Designing a minibinder for a Deinococcus GGDEF domain-containing protein

A lone histidine sits beside a leucine on one of the target's helices, within the site examined here. The target is a GGDEF domain-containing protein from Deinococcus, and the binder is a 66-residue miniprotein with two helices.

Target sequence: MRRFRISRYPFKPRTPASRFEETHDISTGLLNRRSWARQFGIQHDGNETQLISLMNIDHLKRFDDVYGLPMGDQAVRLVASIASLHACMLGPYSQIYRVGGDEIVIVWPPLPVADVRHRAEAIRTAIESVGPGITMTVVTAQALSSDEPDILLARLRSLMAVTKSGGRNRSVLELGIQG

Starting binder: MIKLTEKEIKEIEKEAKKKVKEIKKQFKGLPPFFRKKIFKVIKKAYDELLKYLKKLKKKLKKKKKK

Computed backbone of the complex, before any changes:
Amino acid sequence: MRRFRISRYPFKPRTPASRFEETHDISTGLLNRRSWARQFGIQHDGNETQLISLMNIDHLKRFDDVYGLPMGDQAVRLVASIASLHACMLGPYSQIYRVGGDEIVIVWPPLPVADVRHRAEAIRTAIESVGPGITMTVVTAQALSSDEPDILLARLRSLMAVTKSGGRNRSVLELGIQG
Amino acid sequence: MIKLTEKEIKEIEKEAKKKVKEIKKQFKGLPPFFRKKIFKVIKKAYDELLKYLKKLKKKLKKKKKK
Repeated sequence: MRRFRISRYPFKPRTPASRFEETHDISTGLLNRRSWARQFGIQHDGNETQLISLMNIDHLKRFDDVYGLPMGDQAVRLVASIASLHACMLGPYSQIYRVGGDEIVIVWPPLPVADVRHRAEAIRTAIESVGPGITMTVVTAQALSSDEPDILLARLRSLMAVTKSGGRNRSVLELGIQG
Repeated sequence: MIKLTEKEIKEIEKEAKKKVKEIKKQFKGLPPFFRKKIFKVIKKAYDELLKYLKKLKKKLKKKKKK
């Protein structure tokens, strides 16, 4: 609807389309890796806790082999879509990032731990129910006041690696800062 | 703990409806077998969201006391 406004100028919008691509992944419409690194959504007053989930699509390349279709991008788009619907308080894509080819990060609004756990599991089971061969592993951790985006992502990836060693297609949440 | 207002819940519901429409359009070109499964999953997710928002509205009405 507000695509083009009638204008006396040639069709030369000077703006937002190029800024959208600078901050968003075009394929999924999610915020991109650069946005994660630069536009941290983590804000601390010292006493607040925020939960972050990293979602990794299991065996993405194998999915293409099983279906005989170039479904890799479609699988990522599907996960992005489902995550957006389940992350009901985040608005459209504003706190969901694609940080790798098969990696999506959700910055949850301040919710009870049980609600985040339930929502992460709901996303995992929703993806599992689409069809054979598509599953994902989800890890959730607390953002620490000392975290910067790259440090937090590295910690989430470490938790992901440990979680995958015990099996894929599950959702794990690490409560608090406990050894 | 963040508390959503009734206005914010309505805005989320409106945005969710718009998003479901956009998602269905995005996957409309897939073969029917995959499209039907995806639409079923999308509908289930949307219904769960609506159920959650209804629960929040109910909780807001009961929370006249702090």

All structures and binding effects here come from computer prediction, not laboratory measurement. At the start, the binder's helices lie across the target's Leu78, Ile82, Leu85 and His86, while its N-terminus reaches a target loop around Pro110. Each design adds two binder mutations to the best design so far and is compared with it.

Design 1. Problem: With tyrosine in place of Leu30 and threonine in place of Ile38, does predicted binding drop? Solution: Yes, it drops sharply. Leu30 originally rests on target Gln74, and Ile38 on target Leu78. The mutant cannot be placed reliably, so its contacts are unknown. A polar threonine may suit the greasy Leu78 poorly, but the bulky tyrosine could also be responsible. Neither is kept.

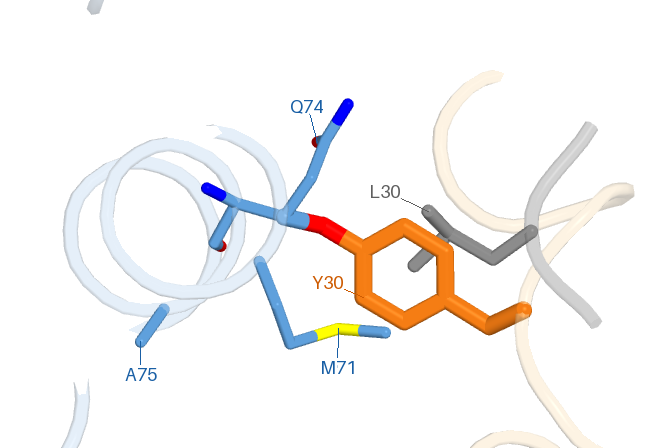
Tyrosine in place of Leu30 near target Met71, Gln74 and Ala75, with the old side chain gray, the new one orange and target residues blue. Here and below, any dashes link polar atoms that lie close in one sampled model; a bond that most other predictions lack is treated as absent in the text.

Design 2. Problem: Are leucine in place of Ile2 and asparagine in place of Tyr52 harmful or helpful to the modelled complex? Solution: Neither; roughly neutral. Residue 2 trades target Pro110 for Leu90 and Leu111, staying on hydrophobic loop residues. Tyr52 only grazes target Met89, Asp115 and Arg119, and asparagine still grazes Arg119. The starting design stays.

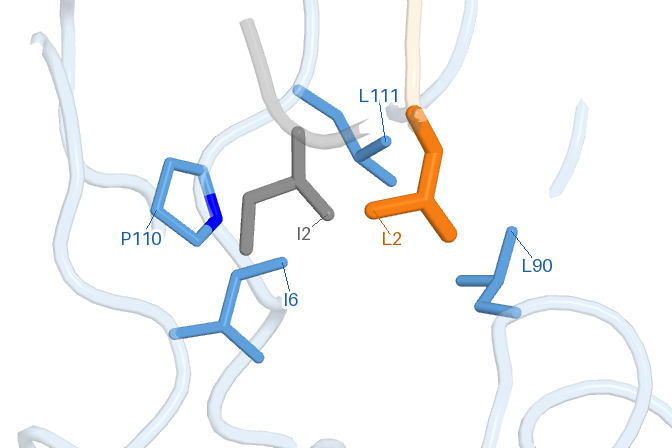
Leucine in place of Ile2 near target Leu90, Pro110 and Leu111.

Design 3. Problem: What is the predicted consequence of glutamine in place of Phe27 and tyrosine in place of Phe34? Solution: Reduced binding. Phe27 covers target Arg77 and Leu78, whereas glutamine finds no lasting partner. Residue 34 leaves target Tyr67 for Phe63, Val130, Gly131 and Ile134, and hydrogen-bonds to the Pro132 backbone. These gains may not repay the missing ring at 27. Both are set aside.

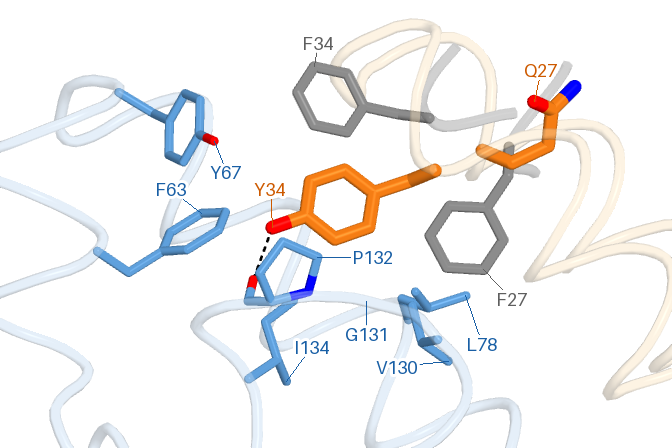
Tyrosine in place of Phe34 and glutamine in place of Phe27, with target Phe63, Tyr67, Leu78 and Pro132.

Design 4. Problem: Do threonine in place of Leu30 and isoleucine in place of Val41 lose or gain predicted affinity? Solution: They lose affinity. The shorter threonine hardly reaches target Gln74, while isoleucine keeps valine's partners, target Ile82, Ala126 and Val130. Thinner packing at 30 or crowding at 41 could explain it. Neither is kept.

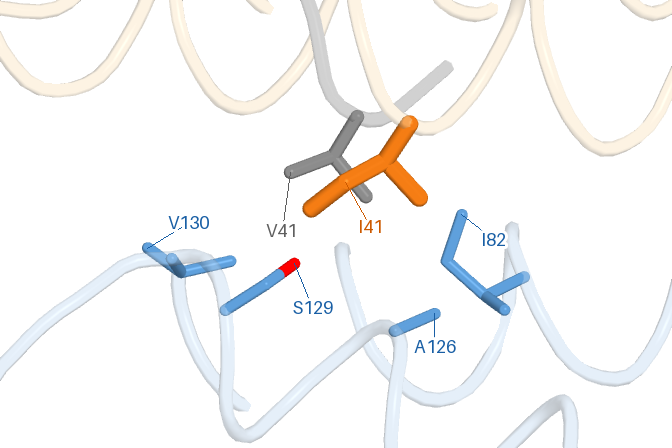
Isoleucine in place of Val41 among target Ile82, Ala126, Ser129 and Val130.

Design 5. Problem: With glutamine in place of Ile2 and arginine in place of Glu15, does computed binding drop? Solution: No, it holds steady. Residue 2 moves from target Pro110 to Leu111. Glu15 has no stable partner, and arginine merely brushes target Cys88. Both positions seem tolerant, and the starting design remains the best so far.

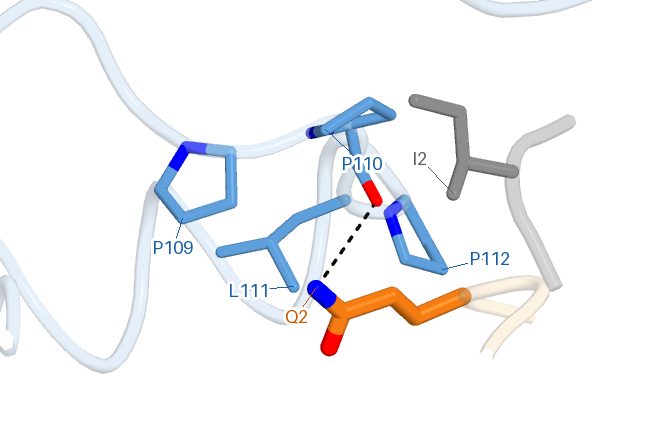
Glutamine in place of Ile2 near target Pro110, Leu111 and Pro112, with the old binder laid onto the new pose.

Design 6. Problem: Are serine in place of Val20 and proline in place of Glu48 harmful or helpful to predicted binding? Solution: Very harmful. Val20 packs against target Leu85, which the small, polar serine scarcely meets. Proline loses glutamate's faint contact with target His86 and Ala122 and, lacking a backbone NH, may disrupt the second helix. Both are discarded.

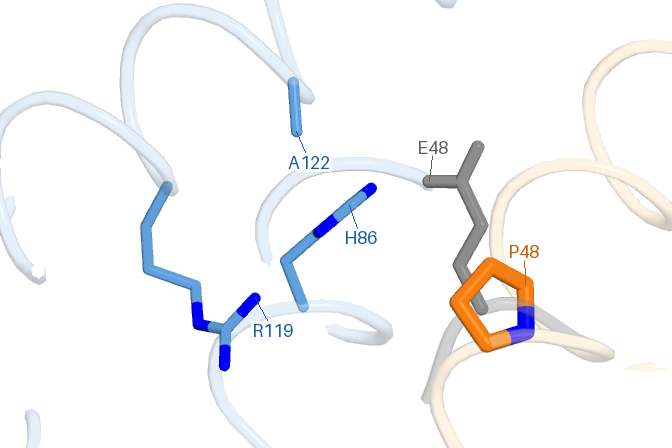
Proline in place of Glu48 near target His86, Arg119 and Ala122.

Design 7. Problem: How does modelled binding respond to glycine in place of Glu15 and tryptophan in place of Phe27? Solution: It is reduced. Tryptophan keeps target Arg77 and Leu78 and adds Gln74, but binder Phe34 loses target Tyr67. Residue 15 has no steady partner either way. Flexible glycine may loosen the helix, or the larger ring may displace its neighbours. Neither is kept.

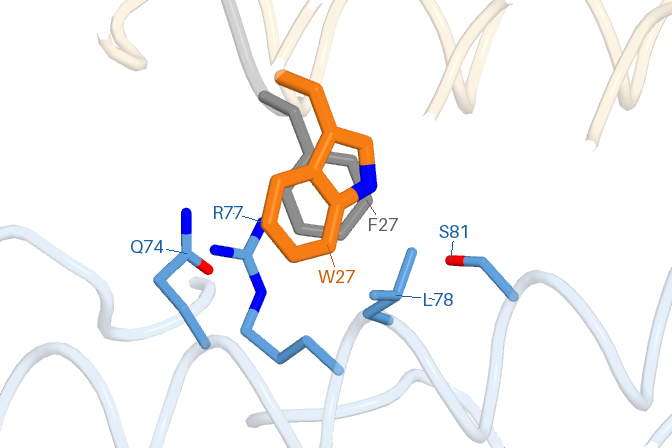
Tryptophan in place of Phe27 beside target Gln74, Arg77, Leu78 and Ser81.

Design 8. Problem: Do tyrosine in place of Phe34 and glycine in place of Ala45 lose or gain computed affinity? Solution: They lose affinity. This time tyrosine stays on target Tyr67, like phenylalanine. Glycine gives up most of alanine's packing against target Leu85 and His86, suggesting that position 45 needs a side chain. The starting design stands.

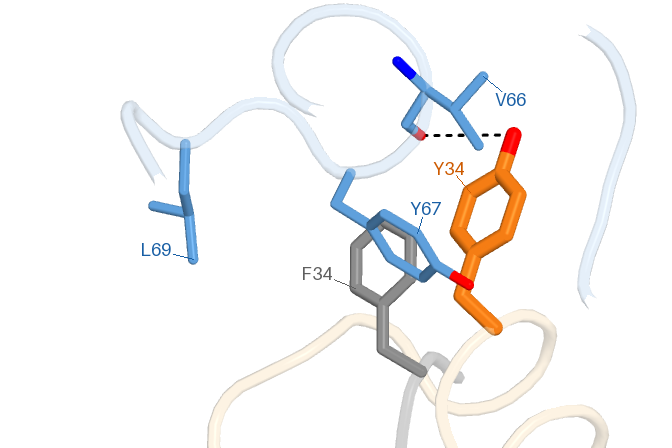
Tyrosine in place of Phe34 near target Val66, Tyr67 and Leu69.

Design 9. Problem: With serine in place of Ala45 and aspartate in place of Glu48, does predicted binding drop? Solution: No, it climbs. Serine keeps alanine's packing on target Leu85 and His86 and adds a hydrogen bond to His86. Where glutamate only skims the target, aspartate packs on His86, hydrogen-bonds to His118 and forms a salt bridge with Arg119. Short polar groups appear to suit this polar patch. Both are carried forward.

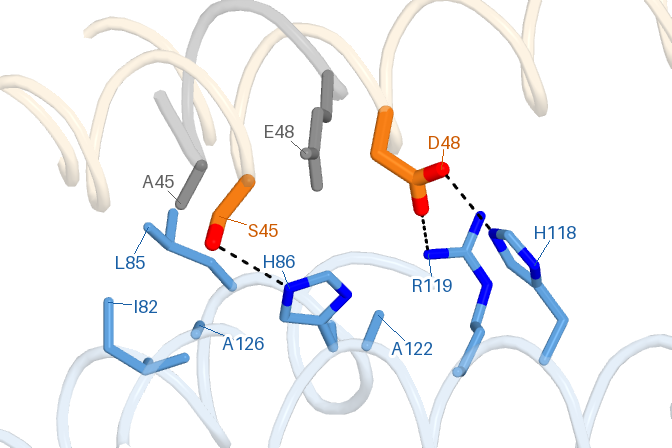
Serine in place of Ala45 and aspartate in place of Glu48, with target Leu85, His86, His118 and Arg119.

Design 10. Problem: Are tryptophan in place of Ala16 and valine in place of Lys19 harmful or helpful to the modelled complex? Solution: Harmful. Tryptophan adds target Leu85 to alanine's contact with Met89, but valine keeps only Leu85 of lysine's partners, losing target Phe11 and Met89. The binder shifts, and its Val41 leaves target Val130. Excess bulk at 16 or short reach at 19 may be responsible. Design 9 stays.

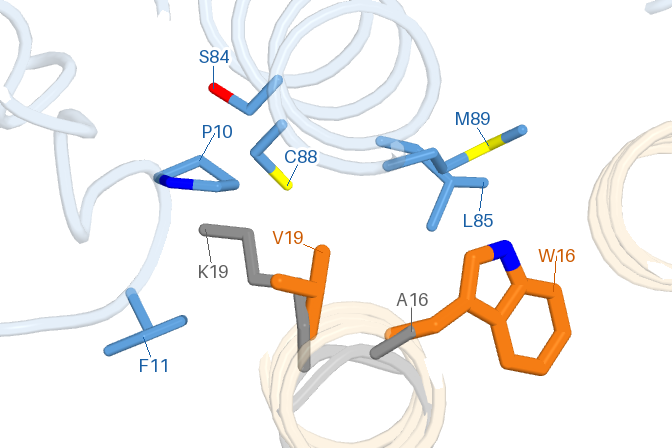
Valine in place of Lys19 and tryptophan in place of Ala16, with target Phe11, Leu85 and Met89.

Design 11. Problem: What is the predicted effect of phenylalanine in place of both Lys19 and Tyr46? Solution: Enhanced binding. Phe19 gives up target Phe11 but spreads over Ser81, Ser84, Leu85 and Met89. Residue 46 goes from no stable contact to brushing target Leu85. A flat ring at 19 plausibly covers this largely nonpolar surface better than lysine, though the two mutations are not separated. Both are kept.

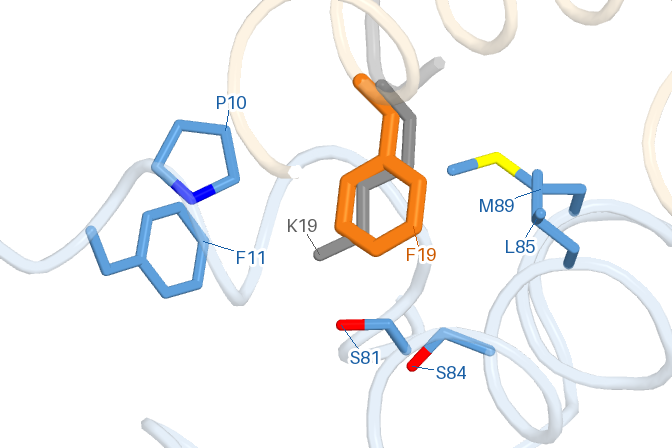
Phenylalanine in place of Lys19 beside target Ser81, Ser84, Leu85 and Met89.

Design 12. Problem: Do tyrosine in place of Phe19 and tryptophan in place of Phe46 lose or gain predicted affinity? Solution: They lose affinity. Tyrosine keeps the ring's partners and adds target Arg8. Tryptophan loses the faint touch on target Leu85, and binder Phe34 leaves target Pro132. These small differences do not clearly explain the result. Design 11 stays.

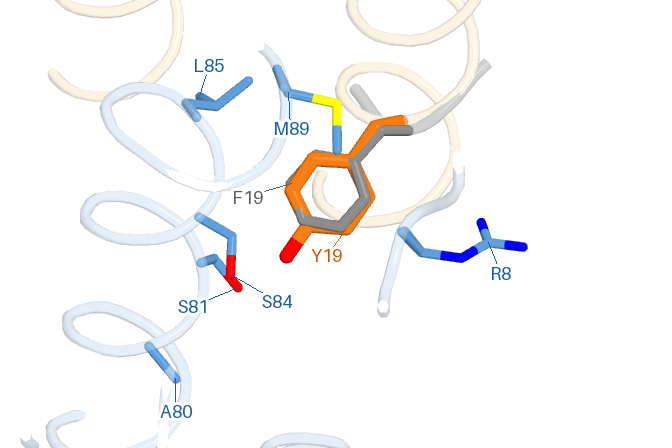
Tyrosine in place of Phe19 near target Arg8, Ser81, Leu85 and Met89.

Design 13. Problem: With arginine in place of Gln26 and histidine in place of Tyr52, does modelled binding drop? Solution: Yes, it drops. Glutamine only grazes the target, while arginine packs on Arg77 and hydrogen-bonds to Ser81. Residue 52 exchanges target Leu90 and Arg119 for Met89, hydrogen-bonding to its backbone. The binder shifts, and its Phe19 loses target Met89. That movement, or the neighbouring positive charges, may outweigh the new bonds. Neither is kept.

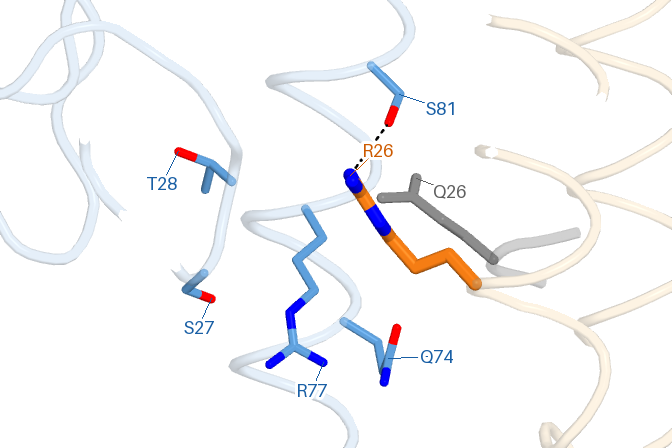
Arginine in place of Gln26 near target Gln74, Arg77 and Ser81.

Design 14. Problem: Are glutamine in place of Ala16 and asparagine in place of Val41 harmful or helpful to computed binding? Solution: Severely harmful. No reliable binding position emerges. Beforehand, Ala16 only skims target Met89, while Val41 nestles among target Ile82, Ala126 and Val130. A polar amide in that hydrophobic pocket is the likelier cause. Both are discarded.

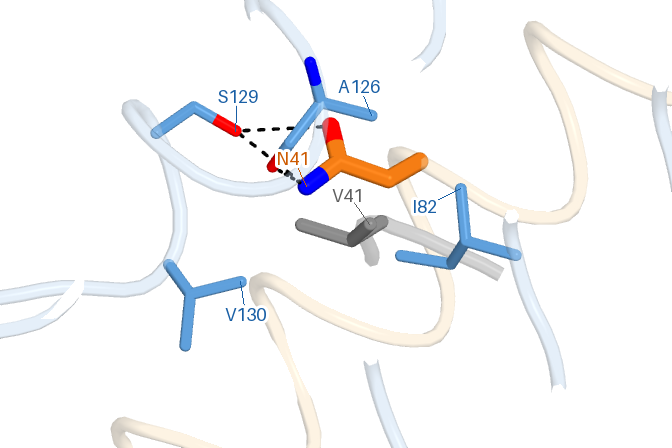
Asparagine in place of Val41, with target Ile82, Ala126, Ser129 and Val130.

Design 15. Problem: What happens to predicted binding with glutamine in place of Ser45 and aspartate in place of Tyr52? Solution: It is reduced. Glutamine still hydrogen-bonds to target His86, but its packing moves from Leu85 and His86 to Ala126. Aspartate trades target Leu90 and Arg119 for Met89. Binder Val41 also loses target Ile82, so the longer side chain at 45 may wedge the surfaces apart. Design 11 stands.

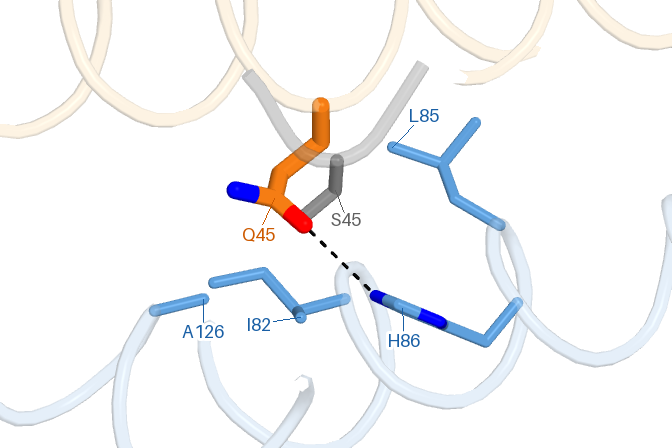
Glutamine in place of Ser45 among target Ile82, Leu85, His86 and Ala126.

Design 16. Problem: Do methionine in place of Phe34 and leucine in place of Ile38 lose or gain modelled affinity? Solution: They lose affinity. Methionine keeps target Tyr67 and gains Phe63, but loses Met71 and Pro132. Leucine keeps target Leu78 and adds Val130. Both remain hydrophobic, so shape may matter here as well as greasiness. Neither is kept.

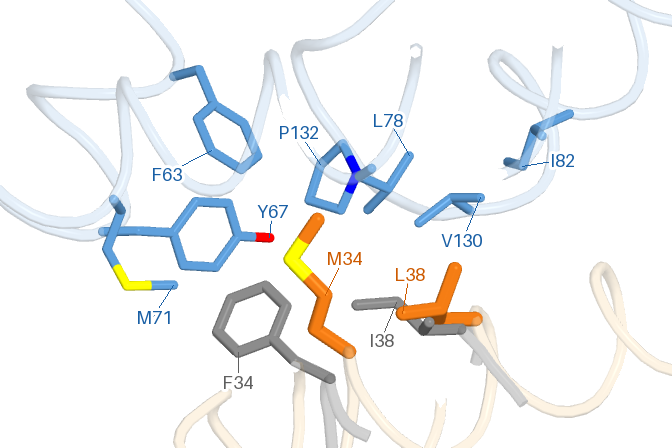
Methionine in place of Phe34 and leucine in place of Ile38, with target Phe63, Tyr67, Met71, Leu78 and Val130.

Design 17. Problem: With leucine in place of Ile2 and alanine in place of Ile12, does predicted binding drop? Solution: No, it climbs. Residue 2 moves from target Pro109 to Pro110 and Leu111. Alanine only brushes target Met89, where isoleucine packs, and binder Tyr52 gains target Leu111 and Asp115. Less bulk at 12 may let this end settle. Leu2 also appears in the neutral design 2, so its own share is uncertain. Both are kept.

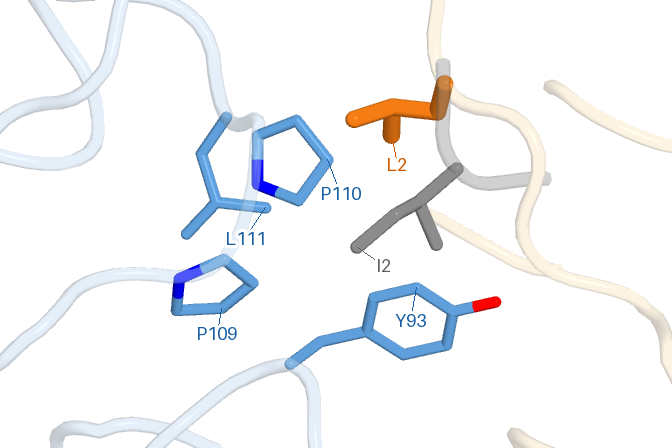
Leucine in place of Ile2 near target Tyr93, Pro109, Pro110 and Leu111.

Design 17 is the best overall, predicted to bind far better than the start, with a confidently modelled interface. Its new residues are Leu2, Ala12, Phe19, Ser45, Phe46 and Asp48.

Final binder: MLKLTEKEIKEAEKEAKKFVKEIKKQFKGLPPFFRKKIFKVIKKSFDDLLKYLKKLKKKLKKKKKK

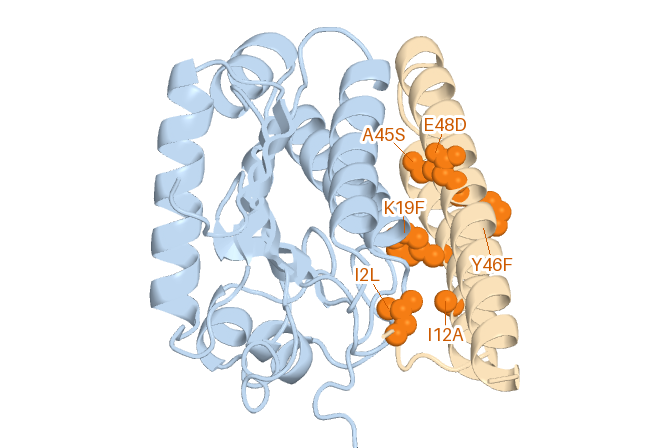
The final complex, with the target pale blue, the binder pale orange and side chains that differ from the start as orange spheres.

What does this target want from a binder? Although mutations come in pairs, the predictions favor a hydrophobic core: Phe19 over target Leu85 and Met89, Phe27 and Ile38 on target Leu78, Leu30 and Phe34 by target Met71, and Val41 among target Ile82, Ala126 and Val130. They favor a small hydrogen-bonding serine at 45 facing target His86. Aspartate at 48 accompanies it, although its salt bridge is not among the final model's main contacts. Near the target's loops, they favor Leu2 on Pro110 and Leu111, a small residue at 12, and Tyr52 hydrogen-bonding to target Asp115.

The predictions disfavor designs with polar residues at binder positions 20, 27, 30, 38 or 41, glycine or proline within the helices, or larger side chains at 16, 45 or 46. Extra contacts alone do not ensure better predicted binding, especially when existing packing is lost.